A protein surface that mixes charged and nonpolar side chains sets a binder conflicting demands: covering the nonpolar groups is favourable, but neighbouring charges lose their water and need new partners. The site considered here is such a surface, a helix and several strands bearing glutamates and lysines among aromatic and aliphatic residues. It belongs to a bacterial PPC domain-containing protein, and the binder is a nanobody. All structures and outcomes below come from modelling and remain predictions, untested by experiment.

Target sequence: MKFVRQENEIIMRIERGEKVVESIKELCITEKIEGGFFYGLGAVDWVEVAHYNVPNKKYRSQEFEQAFEVTNLTGSIGVFASEVVVHAHITLSDTEMNAFGGHVVEAIVSGTMEILLTPLSRLQKISDDSIGLKIFDL

Starting nanobody: QVQLQESGGGLVQPGGSLRLSCAASGSTRSINDMGWYRQVPGKERELVATISSDGDTNFADSARGRFTISRGNAKNTVYLQMNNLKPEDTAVYYCWSRPNDENFPGTWGQGTQVTVSS

This is the structural model for those sequences.
Amino acid sequence: MKFVRQENEIIMRIERGEKVVESIKELCITEKIEGGFFYGLGAVDWVEVAHYNVPNKKYRSQEFEQAFEVTNLTGSIGVFASEVVVHAHITLSDTEMNAFGGHVVEAIVSGTMEILLTPLSRLQKISDDSIGLKIFDL
Amino acid sequence: QVQLQESGGGLVQPGGSLRLSCAASGSTRSINDMGWYRQVPGKERELVATISSDGDTNFADSARGRFTISRGNAKNTVYLQMNNLKPEDTAVYYCWSRPNDENFPGTWGQGTQVTVSS
């Protein structure tokens, strides 16, 4: 992956064959980003998408291996237990232009992925046992 | 889904060595971290060592200096080299893996018994 800093933001490009979530986390670790938000667009040819059932506190996930346009990638950066946490959702369009998406576990870039990341001060996360998720400690 | 299969456990004398292996199959493209935990009957499962896809390692104090962790070239296999084994290392050793998302649950292997006795 490659990036440049422009004023208070980062322009990031993830290359063909690279992992989307992993690349964002690696950037945040190397650039010492402990808080932020990002959005982007691109193309992937493999993705694992999940949906969280709040009452049951469980994810269901599914893999898809085909060409997709990424019409939206949106996410946040925080810290939990001294570890950078990437939380991202994705919207995908297939070859028939049907759209679907959800929580993205991981995706592999088929063309390019272009991301604008806005770094913020450290955003601490904590466990909320009532919903089974890690949430911002605001 | 990810499936994890451990091997290499067994009986060893104090001061001896064992090498544990774990192979991942299934949805392995989402795996970021792999590692090893252990459990003594009646106690909670405890960390032994982890390794990220970038090769960053983390060790419990009890393992540091005696154990090493590594990943295979394809990053779907993790190894635990255990040297200078002591009776207190006796436990069931579990392979573990997870993706980058802390909210997404990790996966456990079935475990392999390590017994250190004279």
């Amino acid at each position: 992956m490659k990036f440049v800093r422009q004023e208070n933001e980062i322009i990031m490009r993830i290359e063909r064959g690279e992992k989307v979530v992993e690349s964002i986390k690696e950037l945040c670790i190397t650039e010492k980003i402990e808080g932020g938000f990002f959005y982007g667009l691109g193309a992937v040819d493999w993705v694992e998408v999940a949906h969280y059932n709040v009452p049951n506190k469980k994810y269901r996930s599914q893999e898809f291996e085909q060409a997709f346009e990424v019409t939206n990638l949106t996410g946040s950066i925080g810290v939990f237990a001294s570890e950078v946490v990437v939380h991202a959702h994705i919207t995908l369009s297939d070859t028939e232009m049907n759209a679907f998406g959800g929580h993205v576990v991981e995706a592999i870039v088929s063309g390019t992925m272009e991301i604008l990341l806005t770094p913020l001060s450290r955003l601490q996360k904590i466990s909320d046992d009532s919903i089974g998720l890690k949430i911002f400690d605001l | 889904q990810v499936q994890l299969q451990e091997s290499g456990g067994g009986l060893v004398q104090p001061g001896g060595s064992l090498r544990l292996s774990c192979a991942a199959s299934g949805s392995t493209r989402s795996i970021n971290d792999m590692g090893w935990y252990r459990q003594v009957p009646g106690k909670e499962r405890e960390l032994v060592a982890t390794i990220s896809s970038d090769g960053d390692t983390n060790f419990a104090d009890s393992a540091r200096g005696r154990f090493t962790i590594s990943r295979g070239n394809a990053k779907n296999t993790v190894y635990l080299q255990m040297n200078n084994l002591k009776p207190e290392d006796t436990a069931v050793y579990y392979c573990w893996s997870r993706p980058n998302d802390e909210n997404f649950p990790g996966t456990w292997g079935q475990g392999t018994q390590v017994t250190v006795s004279s």

Each chain is numbered sequentially, without an antibody numbering scheme. Mutations are always in the nanobody, and each variant is compared with the parent sequence, the best design up to that point.

## Variant 1: R29E, N103D

In CDR1, Arg29 lies against the target's Trp46 and Ile108, forms a salt bridge with Glu65 and hydrogen-bonds through its backbone to Lys19. In CDR3, Asn103 hydrogen-bonds to the backbone of target Lys134. Making both acidic is predicted to be very harmful, and the model finds no reliable binding mode. Charge reversal beside Glu65 is a plausible cause, although the mutations cannot be separated.

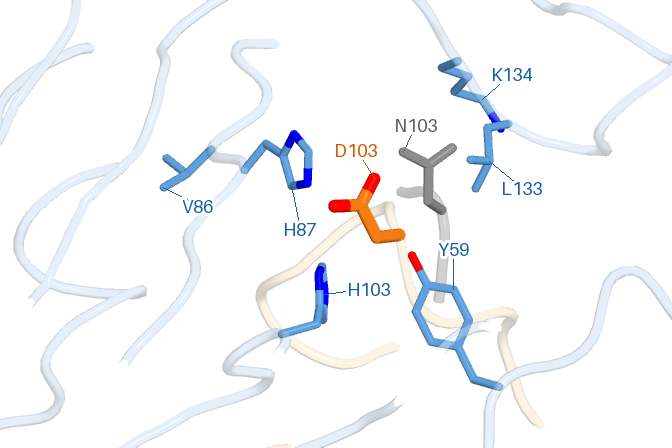
N103D laid onto the parent's pose, with the old side chain in gray, the new one in orange and target residues, including Tyr59, His103 and Lys134, in blue. Only one of the repeated predictions is pictured each time, with dashes for its possible hydrogen bonds; the discussion ignores those that don't recur across predictions.

## Variant 2: R98Y, D101I, F104M

All three positions are in CDR3. Arg98 pairs with target Glu83, Asp101 hydrogen-bonds to target His103, and Phe104 rests on the target's Tyr59, Ser61 and Val105. The modelled interface deteriorates sharply, leaving the nanobody's placement uncertain. Losing a salt bridge, a polar partner and an aromatic ring together may be more than the loop can absorb.

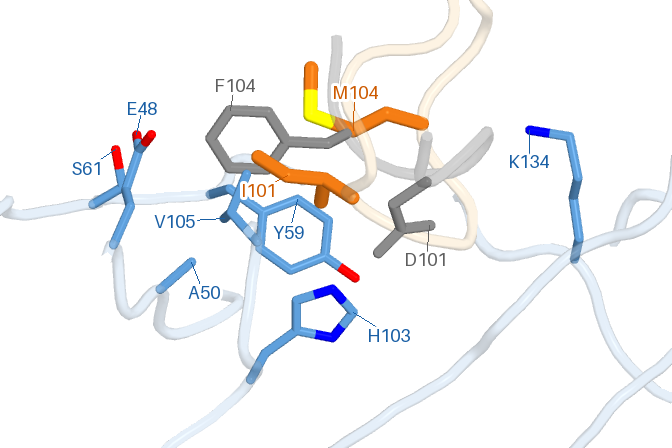
F104M and D101I near target Tyr59, Ser61, His103 and Val105.

## Variant 3: D33Y, D54Y, D101N

Asp33 in CDR1 has no persistent partner, Asp54 in CDR2 sits near the similarly charged Glu26 of the target helix, and Asp101 bonds to target His103. This variant is predicted to bind more tightly and becomes the parent sequence.

Tyr33 hydrogen-bonds to the target's Lys25 and Glu83. Tyr54 lies along the helix, touching Glu22, Lys25, Glu26 and Ile29, while Asn101 preserves the bond to His103. Shedding negative charge near a glutamate-rich surface and adding contacts could both contribute.

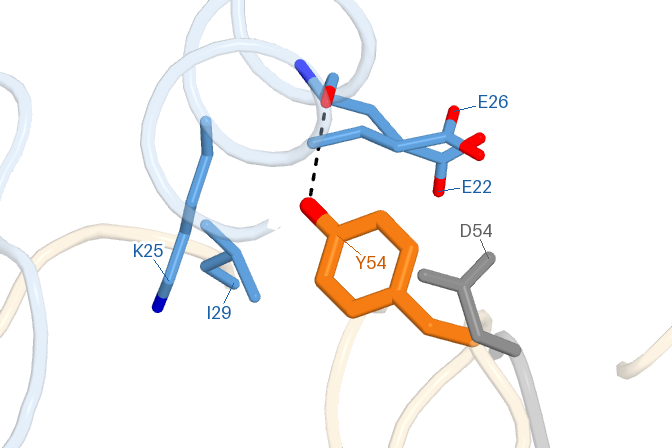
D54Y beside target Glu22, Lys25, Glu26 and Ile29.

## Variant 4: Y54A, E102P

Tyr54 covers the helix and bonds to the backbone of target Glu22. Glu102 in CDR3 touches the target's Val85 and Lys134 and forms a salt bridge with Lys125. Replacing both is predicted to stabilize the complex, and the pair is carried forward.

Ala54 touches only Glu26, while Pro102 sits against Glu83, Val85 and Lys134. The contacts alone do not explain the gain, since a salt bridge and much helix coverage disappear. Proline may stiffen CDR3 while removing an acid near Glu83.

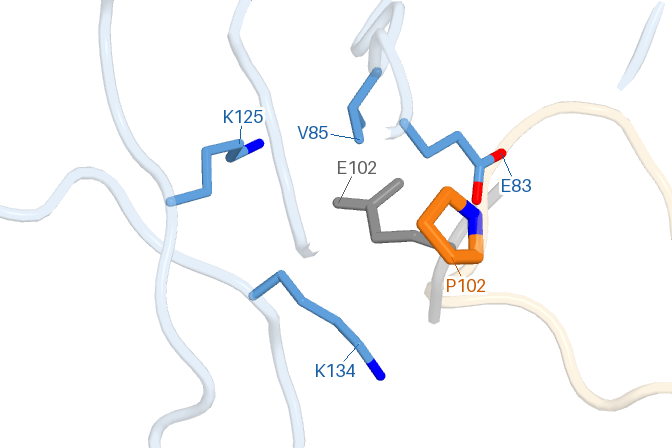
E102P among target Glu83, Val85, Lys125 and Lys134.

## Variant 5: S30I, N100D, F104E

Ser30 hydrogen-bonds to target Glu48, Asn100 touches Val21 and Lys25 on the target helix, and Phe104 covers the target's Ala50, Tyr59, His103 and Val105. These mutations are predicted to destabilize the complex severely, and no dependable arrangement emerges. A carboxylate probably suits the largely nonpolar patch under Phe104 poorly, but the lost hydroxyl and the other new acid may also matter.

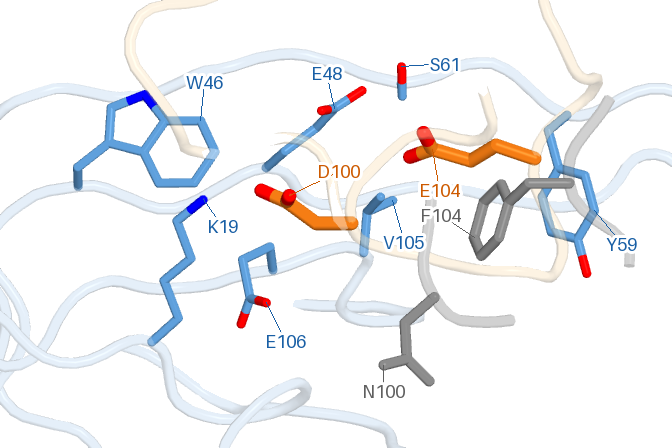
F104E and N100D laid onto the parent's pose near target Glu48, Tyr59, Val105 and Glu106.

## Variant 6: N103R

Asn103 touches the target's Tyr59, Leu133 and Lys134 and bonds to the Lys134 backbone. With arginine here, the nanobody is predicted to bind much more weakly. Arg103 reaches the target's Tyr59, His87 and His103 and hydrogen-bonds to Tyr59, but it gives up the backbone bond and brings positive charge near Lys125. That repulsion may outweigh the new contacts.

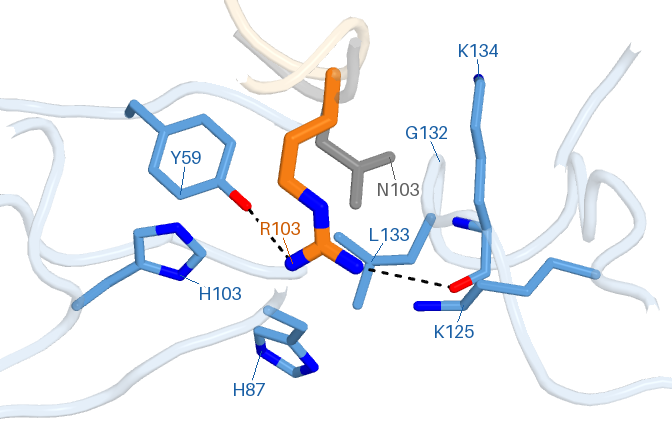
N103R with target Tyr59, His87, His103, Lys125 and Lys134.

## Variant 7: A54R, P99M, F104V

Ala54 touches target Glu26, Pro99 rests on target Val105, and Phe104 fills the patch beside it. The combination is predicted to be strongly harmful. Arg54 touches Glu26 without forming a salt bridge, Met99 only grazes Glu48 and Val105, and Val104 retains Tyr59 alone. Poorer coverage of the strands and the loss of proline's rigidity are likely contributors.

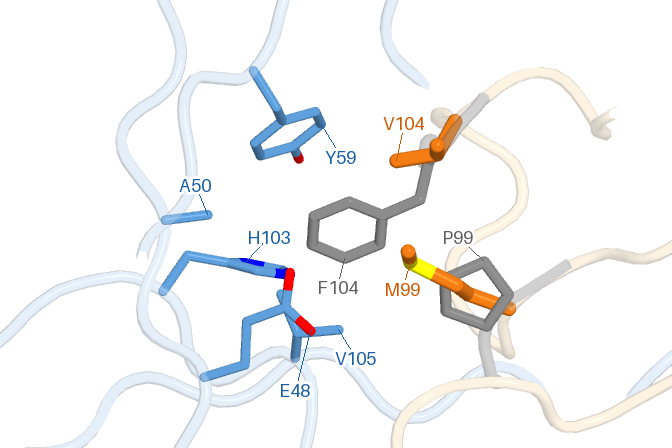
F104V and P99M over target Glu48, Ala50, Tyr59, His103 and Val105.

## Variant 8: R29Y, R98H

Arg29 and Arg98 form salt bridges with the target's Glu65 and Glu83, respectively. With both replaced, the modelled interface deteriorates greatly and no trustworthy pose remains. Tyrosine is neutral and histidine usually so, suggesting that the lost charge pairs matter, though either mutation could dominate.

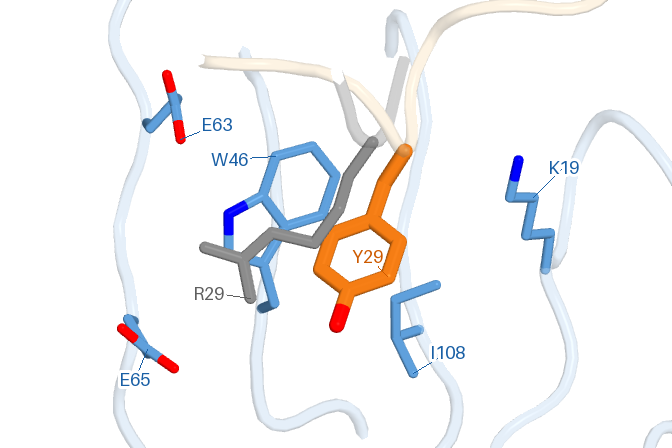
R29Y near target Lys19, Trp46, Glu63, Glu65 and Ile108.

## Variant 9: R29F

Arg29 combines nonpolar contact with the target's Trp46 and Ile108 and a charge pair with Glu65. Phenylalanine is predicted to weaken binding. Phe29 keeps the nonpolar contacts and the backbone bond to Lys19, but the salt bridge is gone, as are hydrogen bonds from the nanobody's Asn32 and Asn100 to the helix. The position appears to need arginine's charged tip as well as its long stem.

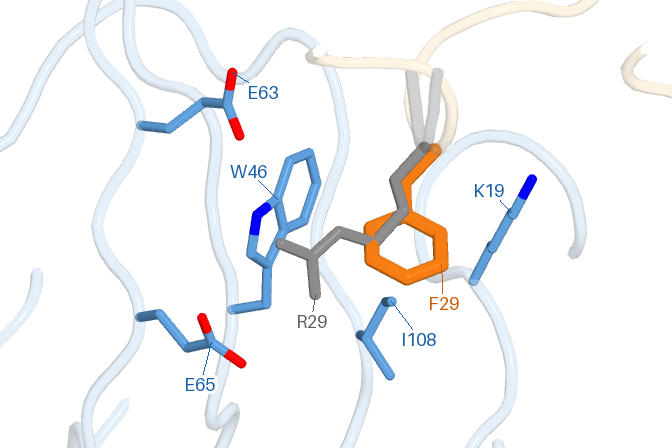
R29F with target Trp46, Glu65 and Ile108.

## Variant 10: S53R, R98G

Ser53 in CDR2 hydrogen-bonds to target Glu22, and Arg98 pairs with target Glu83. The variant is predicted to be far less stable as a complex, with no well-defined binding mode. Glycine removes the salt bridge and may loosen CDR3, while arginine may be too long for the space beside the helix.

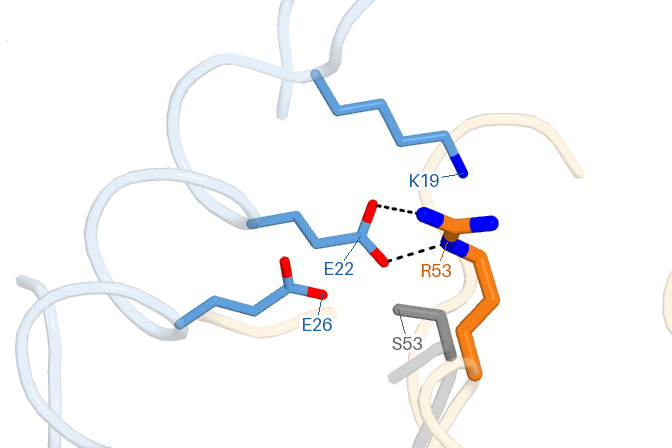
S53R near target Lys19, Glu22 and Glu26.

## Variant 11: N103W

Asn103 lies against the target's Tyr59, Leu133 and Lys134, with a hydrogen bond to the backbone of the last. Tryptophan is predicted to be helpful and enters the parent sequence.

Trp103 contacts the target's Tyr59, Val85, Val86, His87, His103 and Lys134, and hydrogen-bonds to His103. The indole probably fills this aromatic and aliphatic recess while supplying a polar partner, without the charge that arginine brought near Lys125.

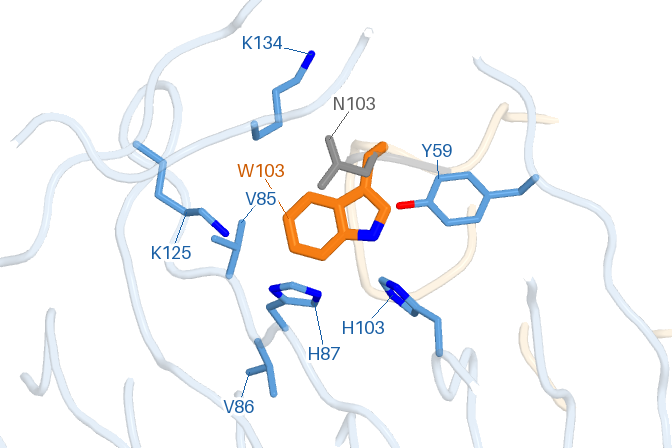
N103W among target Tyr59, Val85, Val86, His87, His103 and Lys134.

## Variant 12: S53N

Ser53 meets the target through its hydrogen bond to Glu22. With asparagine the modelled interface improves, and the mutation is retained.

Asn53 keeps that bond and also lies against Glu22. The nanobody's Asn32 and Asn100 now touch Glu22 too, and Asn100 bonds to target Glu106, although its packing with Lys25 lapses. The somewhat longer polar side chain seems to allow a closer fit around this glutamate.

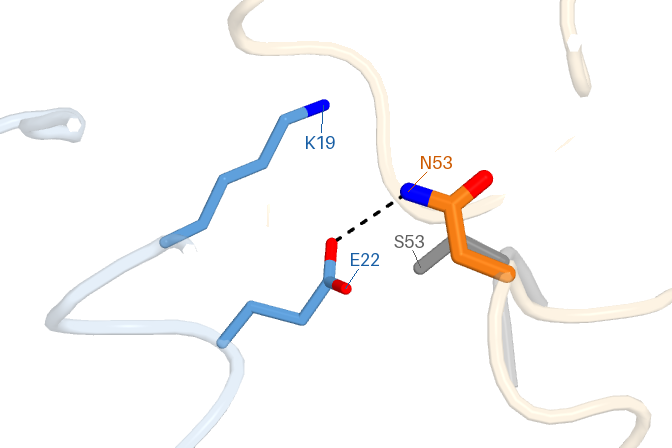
S53N beside target Lys19 and Glu22.

## Variant 13: N53Y, P102F, W103Y

Asn53 bonds to target Glu22, Pro102 touches the target's Glu83 and Val85, and Trp103 occupies the recess. This variant is predicted to bind far more weakly.

Tyr53 touches Glu22 without a hydrogen bond, and Phe102 extends to Phe80. Tyr103 bonds to Lys125 instead of target His103 and no longer reaches Val86. The added contacts apparently fail to compensate for the lost bonds and loop rigidity, but no single cause is isolated.

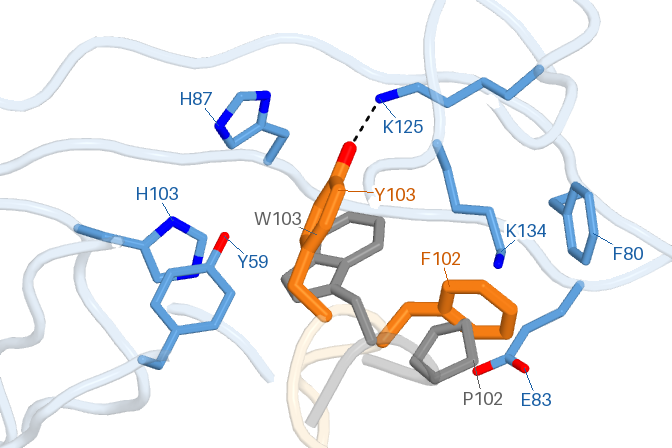
W103Y and P102F near target Tyr59, Phe80, Glu83, His103 and Lys125.

## Variant 14: R98T

Arg98 pairs with target Glu83 but also lies near the positive charge of target Lys25. Threonine is predicted to destabilize the complex greatly. Thr98 makes no lasting contact, and the neighbouring Asn100, Asn101 and Pro102 lose interactions with the target's Lys25, Val86 and Glu83, respectively. The salt bridge probably helps position the loop and is worth more than the repulsion costs.

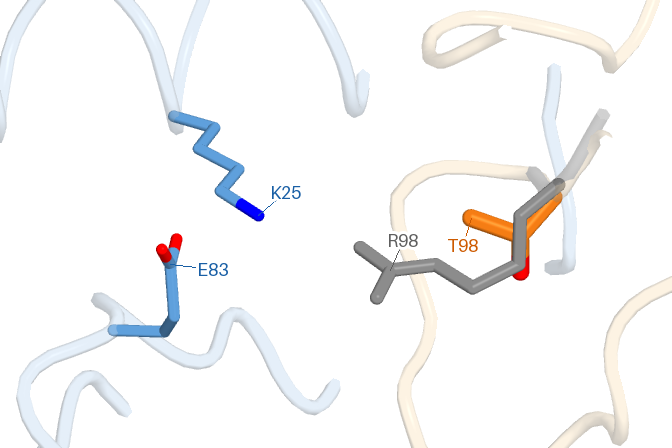
R98T with target Lys25 and Glu83.

## Variant 15: S27D, R29G, W103L

Ser27 hydrogen-bonds to target Glu63, Arg29 now bridges both Glu63 and Glu65, and Trp103 fills the recess. The mutations are predicted to be severely harmful, and the model cannot place the nanobody with confidence. CDR1 loses a cation and gains an acid beside glutamates, while leucine lacks the indole's breadth and donor group. Any of these could contribute.

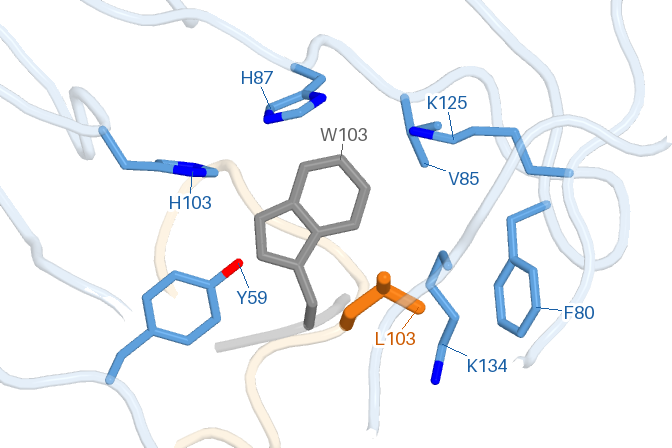
W103L laid onto the parent's pose among target Tyr59, Val85, His87 and His103.

## Variant 16: S27L

Ser27, in CDR1, offers its hydroxyl to target Glu63. With leucine, the modelled interface deteriorates markedly. Leu27 touches the target's Glu48, Ser61 and Glu63 but cannot make the hydrogen bond, and Arg29 loses its backbone bond to target Lys19. Nonpolar bulk against carboxylates probably displaces water without compensation and may shift the loop.

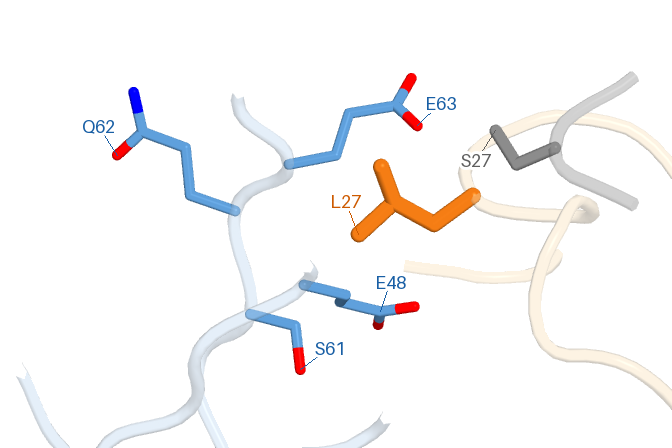
S27L near target Glu48, Ser61 and Glu63.

## The resulting design and the site's preferences

The best design is variant 12, carrying D33Y, S53N, D54A, D101N, E102P and N103W. Its interface is modelled with confidence, and it is predicted to bind far more tightly than the starting nanobody.

Final sequence: QVQLQESGGGLVQPGGSLRLSCAASGSTRSINYMGWYRQVPGKERELVATISNAGDTNFADSARGRFTISRGNAKNTVYLQMNNLKPEDTAVYYCWSRPNNPWFPGTWGQGTQVTVSS

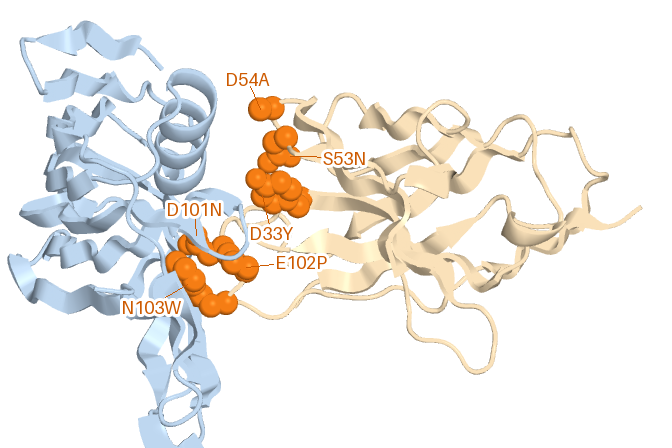
The final complex, with the target in pale blue, the nanobody in pale orange and side chains that differ from the start as orange spheres.

The predictions favour a binder that pairs with the target's glutamates and covers the nonpolar face of its strands. Single mutations support arginine at binder position 29 for Glu63 and Glu65, arginine at 98 for Glu83, a small hydrogen-bond donor at 27 for Glu63, asparagine at 53 for Glu22, and tryptophan at 103 for the recess around the target's Tyr59, Val85 and His103. With less certainty, because they were changed only in combination, the predictions favour Tyr33, a small Ala54, a neutral Asn101, prolines at 99 and 102, and Phe104 over target Tyr59 and Val105.

They disfavour removing either arginine, placing positive charge near target Lys125, exchanging a hydrogen bond to a glutamate for nonpolar bulk and, more tentatively, adding acids to the loops. In these models, extra contact tends to help when the target's charges keep their partners.